The target is a transcriptional regulator of the XRE family from the Microgenomates group, or possibly one domain of it.

Target sequence: MNKQKLYTFDEDFKKRLEDPKFKKEWDKSEPERLLGHSLMEMIIKRKTDYKKLAKKTKISEETIGDIILGFTNPKLSLLKKLASSLDSKLVLRFE

Starting binder, an 88-residue minibinder: MKHYESYEDLTAEERSAFPFIVRQPFFTKDEDLIRRQTARLLEKAEVPDEDVLVVVQDDDGDDGGASGRLFLFASEDAAMRFYAVVSQ

Predicted structure:
């Protein structure tokens, strides 16, 4: 069937999370991915970008991007700097 | 992988062949960094270059400083693997 509208995966993903089997597999996601997603959400909320964060934290844009995209496993001290520059509190839980 | 400056630059054939779309913001305007991160994301998602098209979407409608990219996939499986890599 020819789809006339642009289909976005974001809407499909939200529907997939209603499926208990899919949600169970998604919840096994690596903590690095969750960290990156949380940082990305905060960058959007604070209306900032990698360059502004790099200036405030003295962390390179590439390192910030790598953390957000889940390519690297940063030290907690670096995460504290990022949280502080985003006026945010770093909260960690073992569940 | 092929890069397009806008969605309108795609042919009707290309749009039909690559119907599964994931948006990925890059919070930088450094195009070289975006291309390196794109290559790493696709490699991690195990998506061959021929199975994806990348489209610039600078009009994200937000003052977040984002340079948007649309990733168009030929298969739902490739789109799902990519989405799992990039986090929502």
């Amino acid at each position: 069937m020819n789809k006339q509208k642009l289909y976005t995966f974001d809407e499909d993903f939200k529907k997939r999370l209603e499926d208990p089997k899919f949600k169970k597999e998604w919840d096994k996601s690596e903590p690095e991915r969750l960290l990156g997603h949380s940082l990305m959400e905060m960058i959007i909320k604070r209306k900032t970008d990698y360059k502004k964060l790099a200036k405030k934290t003295k962390i390179s844009e590439e390192t910030i991007g790598d953390i957000i995209l889940g390519f690297t496993n940063p030290k907690l001290s670096l995460l504290k700097k990022l949280a502080s520059s985003l006026d945010s509190k770093l909260v960690l839980r073992f569940e | 992988m092929k890069h397009y400056e806008s969605y309108e630059d795609l042919t009707a054939e290309e749009r039909s062949a690559f119907p599964f779309i994931v948006r990925q913001p890059f919070f930088t305007k450094d195009e070289d960094l975006i291309r390196r991160q794109t290559a790493r994301l696709l490699e991690k998602a195990e998506v061959p270059d021929e199975d994806v098209l990348v489209v610039v979407q600078d009009d994200d409608g937000d003052d977040g400083g984002a340079s948007g990219r649309l990733f168009l996939f030929a298969s739902e499986d490739a789109a799902m693997r990519f989405y799992a890599v990039v986090s929502q």

The site is mostly helical. At the outset, the binder's third helix lies against target Phe9, Phe13 and Arg16, its second helix follows target Glu61 to Phe71, and a loop meets target Met40 and Tyr50. All structures and binding effects here come from computer prediction, with none measured in a laboratory.

Q: With Met80Leu, does the binder become less sticky toward the target?

A: No, it is predicted to be about equally sticky. Met80, in the binder's third helix, rests on target Phe9 and Arg16. Leucine is also hydrophobic, but this variant cannot be placed reliably, so its contacts are unknown. The starting binder stays.

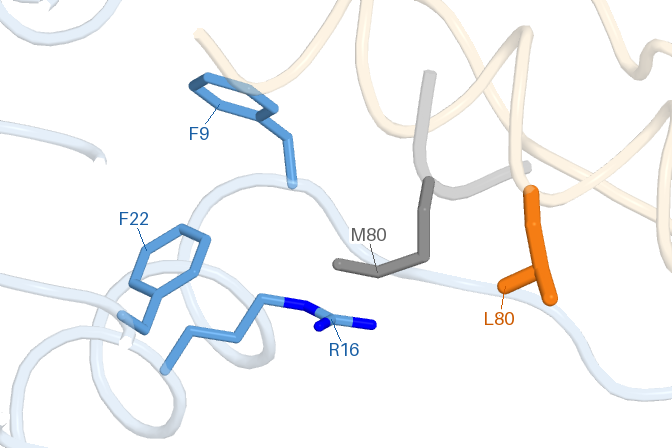
Met80Leu near target Phe9, Arg16 and Phe22, with the old side chain gray, the new one orange and target residues blue. These views use one predicted model apiece and draw its polar contacts as dashes; the text goes by what most predictions agree on, which may be fewer bonds.

Q: How does binding shift, if at all, with Arg23Tyr and Asp62Ser?

A: Predicted binding hardly shifts. Binder Arg23, in the first strand, has no lasting target contact, and loop residue Asp62 only grazes target Lys47. The variant's placement is uncertain, and neither mutation is kept.

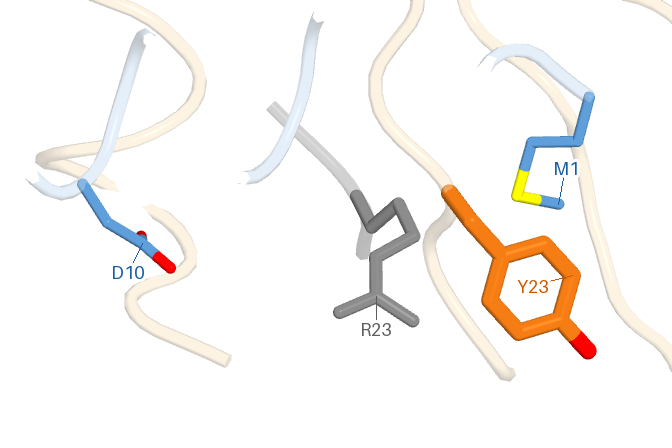
Arg23Tyr with target Met1 and Asp10.

Q: Do Tyr7Met and Ala79Val leave binding increased, decreased or unchanged?

A: Essentially unchanged, by prediction. The binder shifts: its loop position 7 leaves target Leu6, and position 79 trades target Phe9 for a brush with Arg16. New hydrogen bonds to target Tyr7 and Asp66 may offset these losses. The starting binder remains.

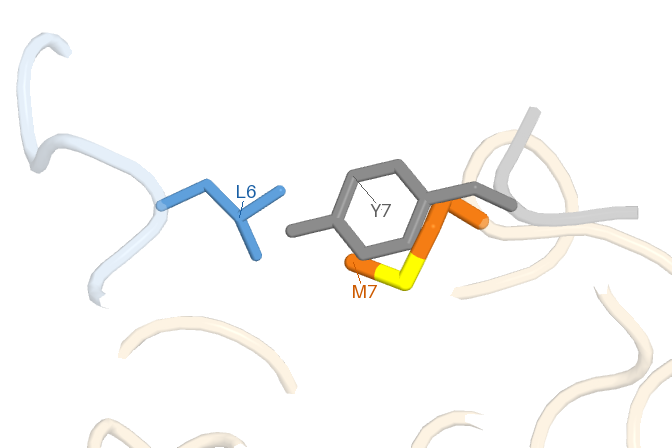
Tyr7Met with target Leu6.

Q: Do Gln24Trp and Glu76Lys make the binder less sticky?

A: No, it is predicted to become stickier. In the binder's first strand, Gln24 only skims target Leu69, whereas tryptophan's broad ring covers both Met40 and Leu69. In the third helix, Glu76 pairs with target Arg16 but sits near the like charge of Asp12; lysine forms a salt bridge with Asp12 instead. Either mutation could help, and the binder also repositions. This becomes the best design so far.

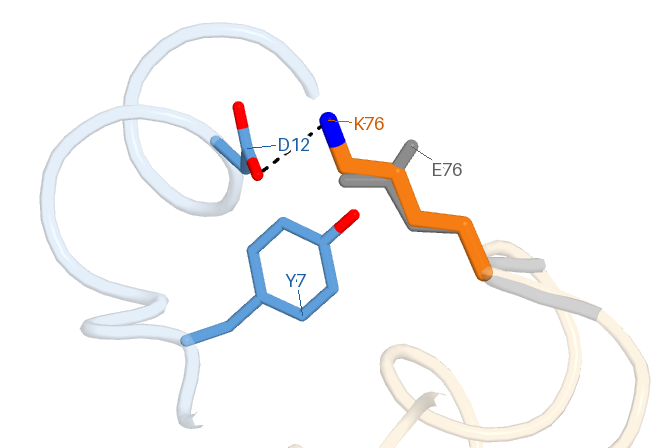
Glu76Lys with target Tyr7 and Asp12, the old binder overlaid on the new pose.

Q: How does binding respond when Met80Leu and Ser87Pro are added?

A: Predicted binding shifts sharply upward. Binder Leu80 lies against target Phe9, Asp12 and now Phe13. Near the binder's end, Ser87 only grazes target His37, while proline's nonpolar ring settles on Met40, Ile68 and Leu69. Binder Trp24 also reaches target Ile68. Better hydrophobic packing is a plausible cause, though Met80Leu alone made no difference in the starting binder and proline is never tested alone. Both mutations carry forward.

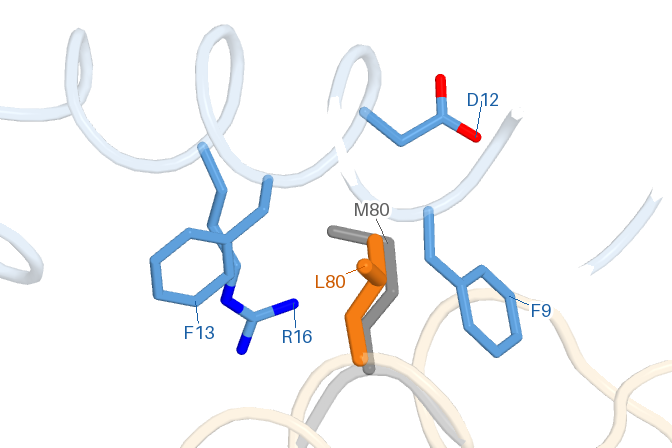
Met80Leu with target Phe9, Asp12, Phe13 and Arg16.

Q: Is binding increased, decreased or unchanged by Phe27Leu?

A: About unchanged in the model. Leucine in this binder loop touches the same target residues, Met40, Ile43, Ile44 and Tyr50, and keeps the backbone hydrogen bond to Tyr50. An aromatic ring seems unnecessary here. The best design so far stands.

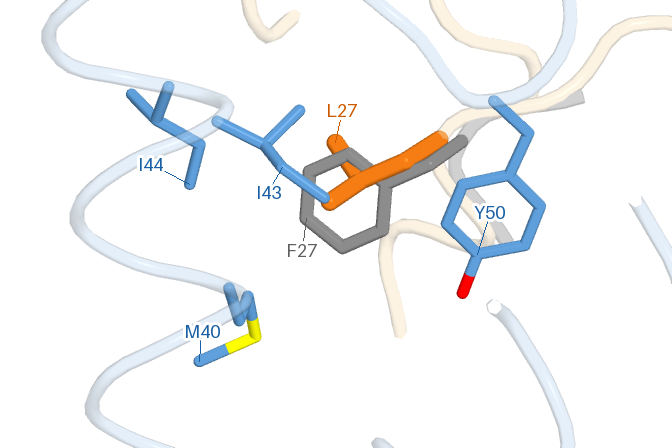
Phe27Leu with target Met40, Ile43, Ile44 and Tyr50.

Q: Does Phe27Gly make the binder less sticky?

A: No, the prediction is that it becomes stickier. Glycine gives up the side-chain packing but retains the backbone bond to target Tyr50. Meanwhile, binder Gln37 gains target Phe71 and binder Pro87 gains target Arg33 and Gly36, although binder Arg40 loses its salt bridge to target Asp66. A smaller, more flexible loop residue may let the rest of the binder seat better. Gly27 joins the best design so far.

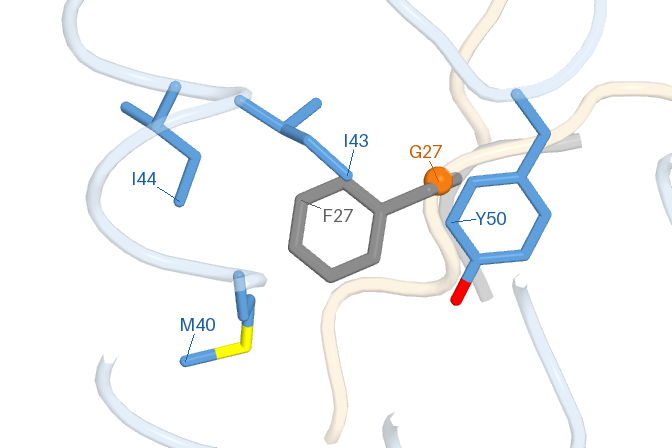
Phe27Gly with target Met40, Ile43, Ile44 and Tyr50.

Q: Which way, if any, does binding move with Lys44Asn and Arg81Phe?

A: Far downward, by prediction. Binder Lys44, in the second helix, only skirts target Leu69 to Phe71, and Arg81, in the third, skirts target Arg16. Such light contacts hardly explain the drop. The effect may be indirect, since binder Trp24 loses target Met40 and Ile68. The pair is discarded.

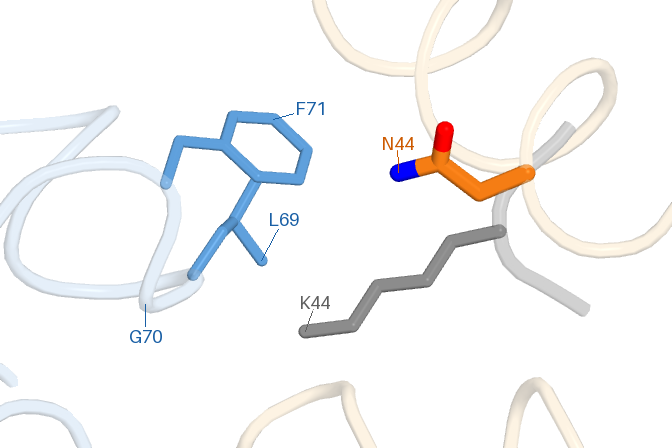
Lys44Asn with target Leu69, Gly70 and Phe71.

Q: Do Ile21Asp and Arg36His increase binding, decrease it or leave it unchanged?

A: Computed binding is about unchanged. Binder position 21 has no consistent contact either way. Histidine at 36, in the second helix, loses arginine's salt bridge to target Glu62, but binder Arg40 regains its bridge to target Asp66, perhaps compensating. Neither mutation is adopted.

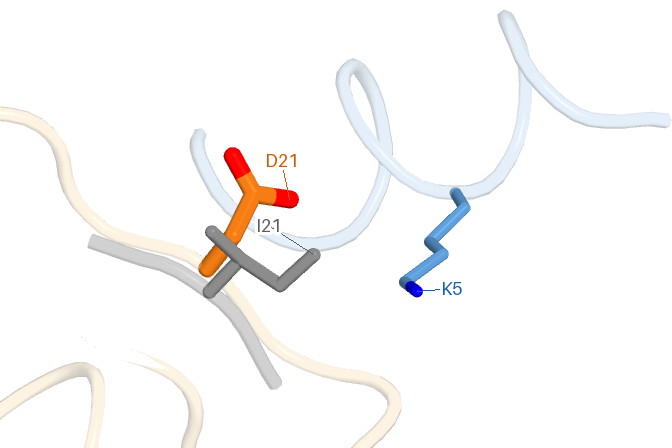
Ile21Asp with target Lys5.

Q: With Trp24His and Asp77Glu, is the binder less sticky?

A: No, it is expected to be about as sticky. The smaller histidine keeps target Leu69 but lets go of Met40 and Ile68, while binder Pro87 picks up Met40. Glutamate at 77, in the third helix, preserves aspartate's salt bridge to target Arg16. The best design so far is retained.

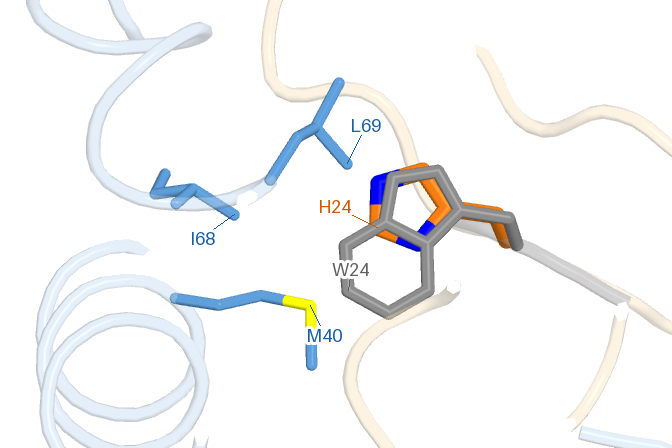
Trp24His with target Met40, Ile68 and Leu69.

Q: How does binding shift with Arg40Met and Asp77Ser?

A: It shifts downward in the model. Methionine, in the binder's second helix, still leans on target Phe71, but neutral serine cannot keep the salt bridge to target Arg16. That loss is a plausible cause, though methionine also removes a positive charge near target Asp66. Both are dropped.

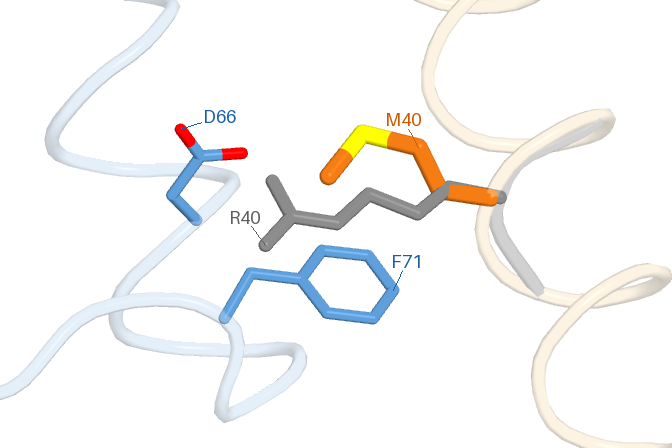
Arg40Met with target Asp66 and Phe71.

Q: Is binding increased, decreased or unchanged with Asp30Glu and Leu41Thr?

A: Greatly decreased, by prediction, with no dependable placement. Binder Asp30 sits in a loop near the like charge of target Glu61, and glutamate keeps that charge. Leu41, in the second helix, covers target Leu69 and Phe71, which the shorter, more polar threonine probably does poorly. The two effects cannot be separated, and neither mutation stays.

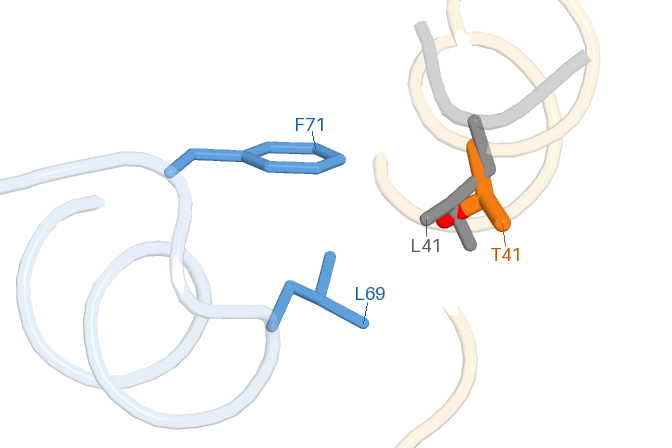
Leu41Thr with target Leu69 and Phe71.

Q: Do Arg40Phe and Asp77Gln make the binder less sticky?

A: Yes, it is predicted to be much less sticky. The binder repositions, with its Phe40 meeting target Tyr50, Gly65 and Leu69 instead of Phe71. Neutral Gln77 loses target Arg16, binder Trp24 leaves target Ile68 and Leu69, and binder Gly27 loses its backbone bond. The new contacts apparently cannot replace the old arrangement, and the pair is set aside.

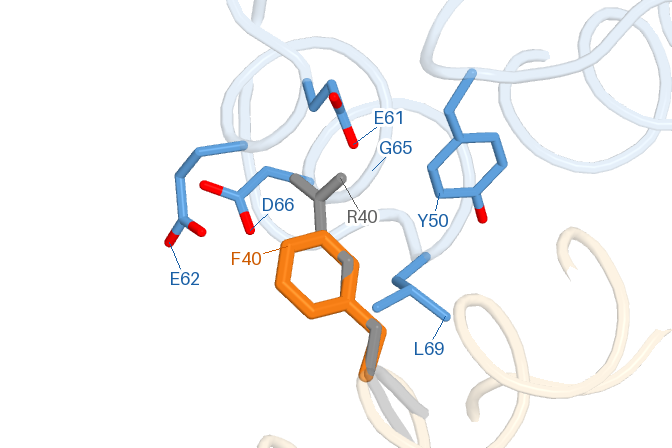
Arg40Phe with target Tyr50, Glu61, Glu62, Gly65, Asp66 and Leu69, the old binder overlaid on the new pose.

Q: What shift in binding, if any, follows Arg36Gln and Leu80Met?

A: A large downward one is predicted. Binder Gln36 swaps the salt bridge to target Glu62 for a hydrogen bond. Met80 touches the same target residues as leucine, but binder Ala84 loses target Trp26. Since the design with histidine at 36 tolerates losing that bridge, suspicion leans toward methionine's fit, without proof. Arg36 and Leu80 stay.

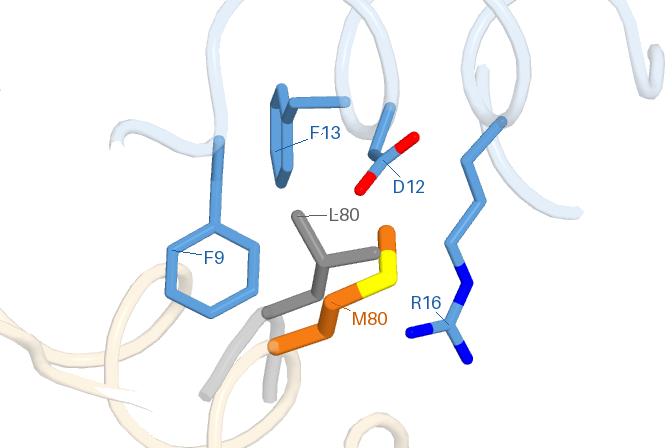
Leu80Met with target Phe9, Asp12, Phe13 and Arg16.

Q: Do Gly27Ser and Ala84Ser leave binding increased, decreased or unchanged?

A: Strongly decreased in the prediction, with no trustworthy pose. Binder Ala84, in the third helix, nestles against target Phe13 and Trp26, where a hydroxyl may be unwelcome. Serine could also alter the loop at 27, although larger residues there keep the backbone bond to target Tyr50. Neither is kept.

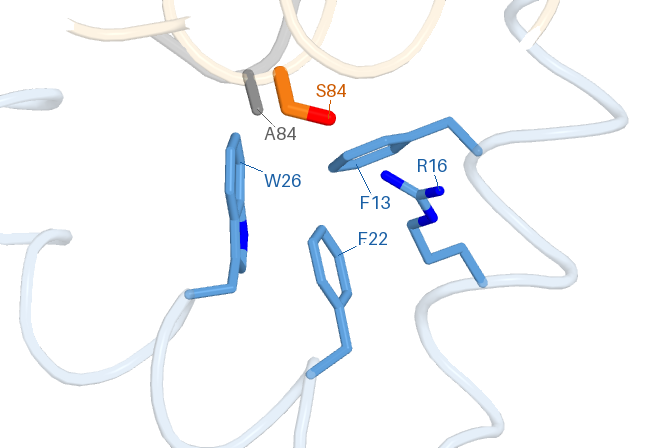
Ala84Ser with target Phe13, Arg16, Phe22 and Trp26.

Q: Does Leu33Asn make the binder less sticky?

A: Yes, far less sticky by prediction, and it can no longer be placed reliably. Leu33, in the binder's second helix, lies against target Glu61 and Glu62. Glutamates have nonpolar stems beneath their charged tips, and leucine probably fits those stems in a way asparagine cannot. Leucine remains.

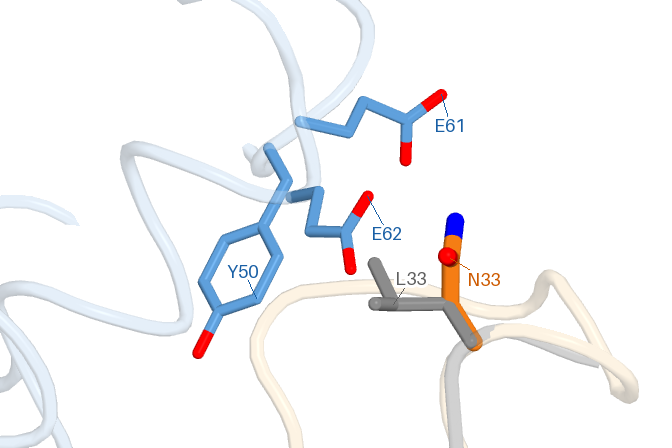
Leu33Asn with target Tyr50, Glu61 and Glu62, the variant overlaid on the earlier design's pose.

Q: How does binding shift with Arg23Met and Leu33Trp?

A: Steeply downward in the model, again with uncertain placement. Binder Arg23 has no regular target contact, so tryptophan is the likelier cause. Together with the asparagine result, this suggests that the spot by target Glu61 and Glu62 needs leucine's size and shape as well as its hydrophobicity. Both mutations are discarded.

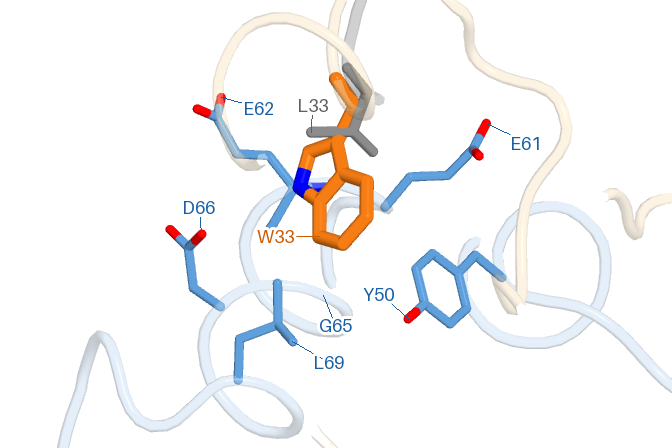
Leu33Trp with target Tyr50, Glu61, Glu62, Gly65, Asp66 and Leu69, the variant overlaid on the earlier design's pose.

Q: Is binding increased, decreased or unchanged by Gln37Ile and Leu41Ile?

A: Predicted binding is greatly decreased. Binder Gln37 lies on target Gly65, Leu69 and Phe71 and hydrogen-bonds to Asp66; isoleucine cannot make that bond and only brushes Tyr50 and Leu69. Binder Ile41 keeps target Leu69 but loses Phe71. Branching close to the backbone may suit both second-helix positions poorly. Neither carries forward.

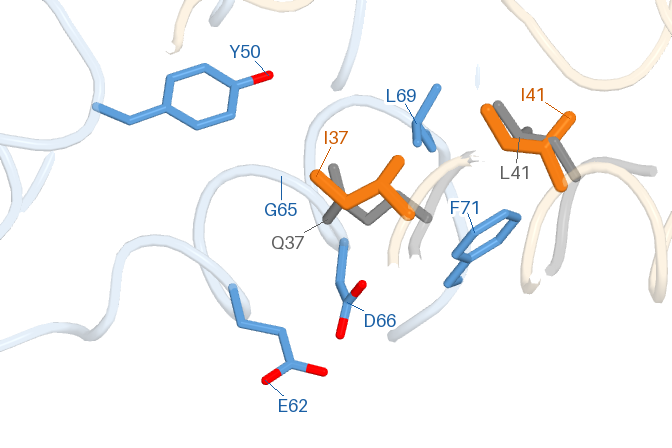
Gln37Ile and Leu41Ile with target Tyr50, Glu62, Gly65, Asp66, Leu69 and Phe71.

Q: With Pro19Arg and Arg36Lys, does the binder become less sticky?

A: No, it is predicted to be about equally sticky. Binder Arg19, in a loop that proline kept clear of the target, only grazes target Lys5. Binder Lys36 keeps the positive charge and the salt bridge to target Glu62. The best design so far holds.

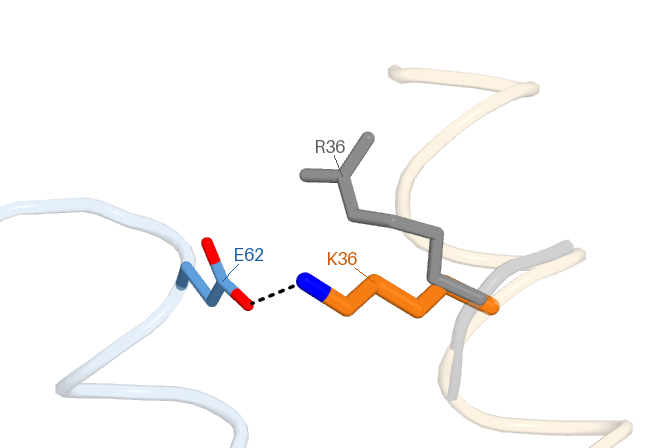
Arg36Lys with target Glu62.

The best design overall carries Gln24Trp, Phe27Gly, Glu76Lys, Met80Leu and Ser87Pro. It is predicted to bind far better than the starting binder, with a confidently modelled interface.

Final sequence: MKHYESYEDLTAEERSAFPFIVRWPFGTKDEDLIRRQTARLLEKAEVPDEDVLVVVQDDDGDDGGASGRLFLFASKDAALRFYAVVPQ

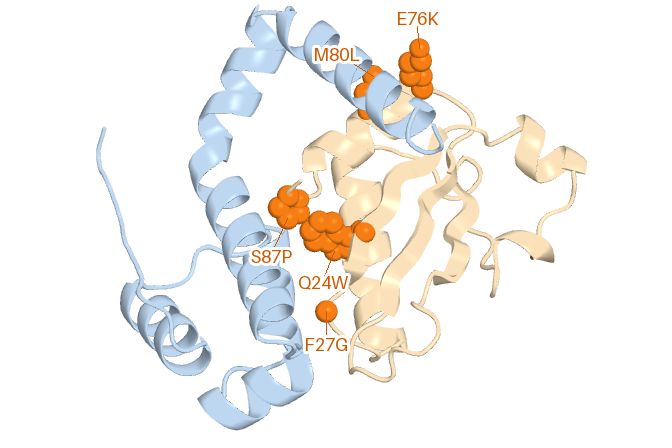
The final complex, with the target pale blue, the binder pale orange and side chains that differ from the start as orange spheres.

What does this target want? Around its Phe9, Phe13 and Trp26, the predictions favor nonpolar packing from binder Leu80, Tyr83 and Ala84. Beside these, they favor a positive residue at 76 for target Asp12 and an acidic one at 77 for target Arg16. Around target Ile68 and Leu69, they favor proline at 87 and a ring at 24, tryptophan or histidine. At binder 27, glycine does best, keeping just the backbone bond to target Tyr50.

Along the binder's second helix, the predictions favor Leu33 against target Glu61 and Glu62, Gln37 bonding to Asp66, and Arg40 and Leu41 on Phe71, while position 36 accepts arginine, lysine or histidine. They most directly disfavor asparagine at 33. With the caution that these mutations come in pairs, they also argue against bulk at 33, isoleucine at 37, threonine or isoleucine at 41, serine at 84, and removing the charges at 40 and 77.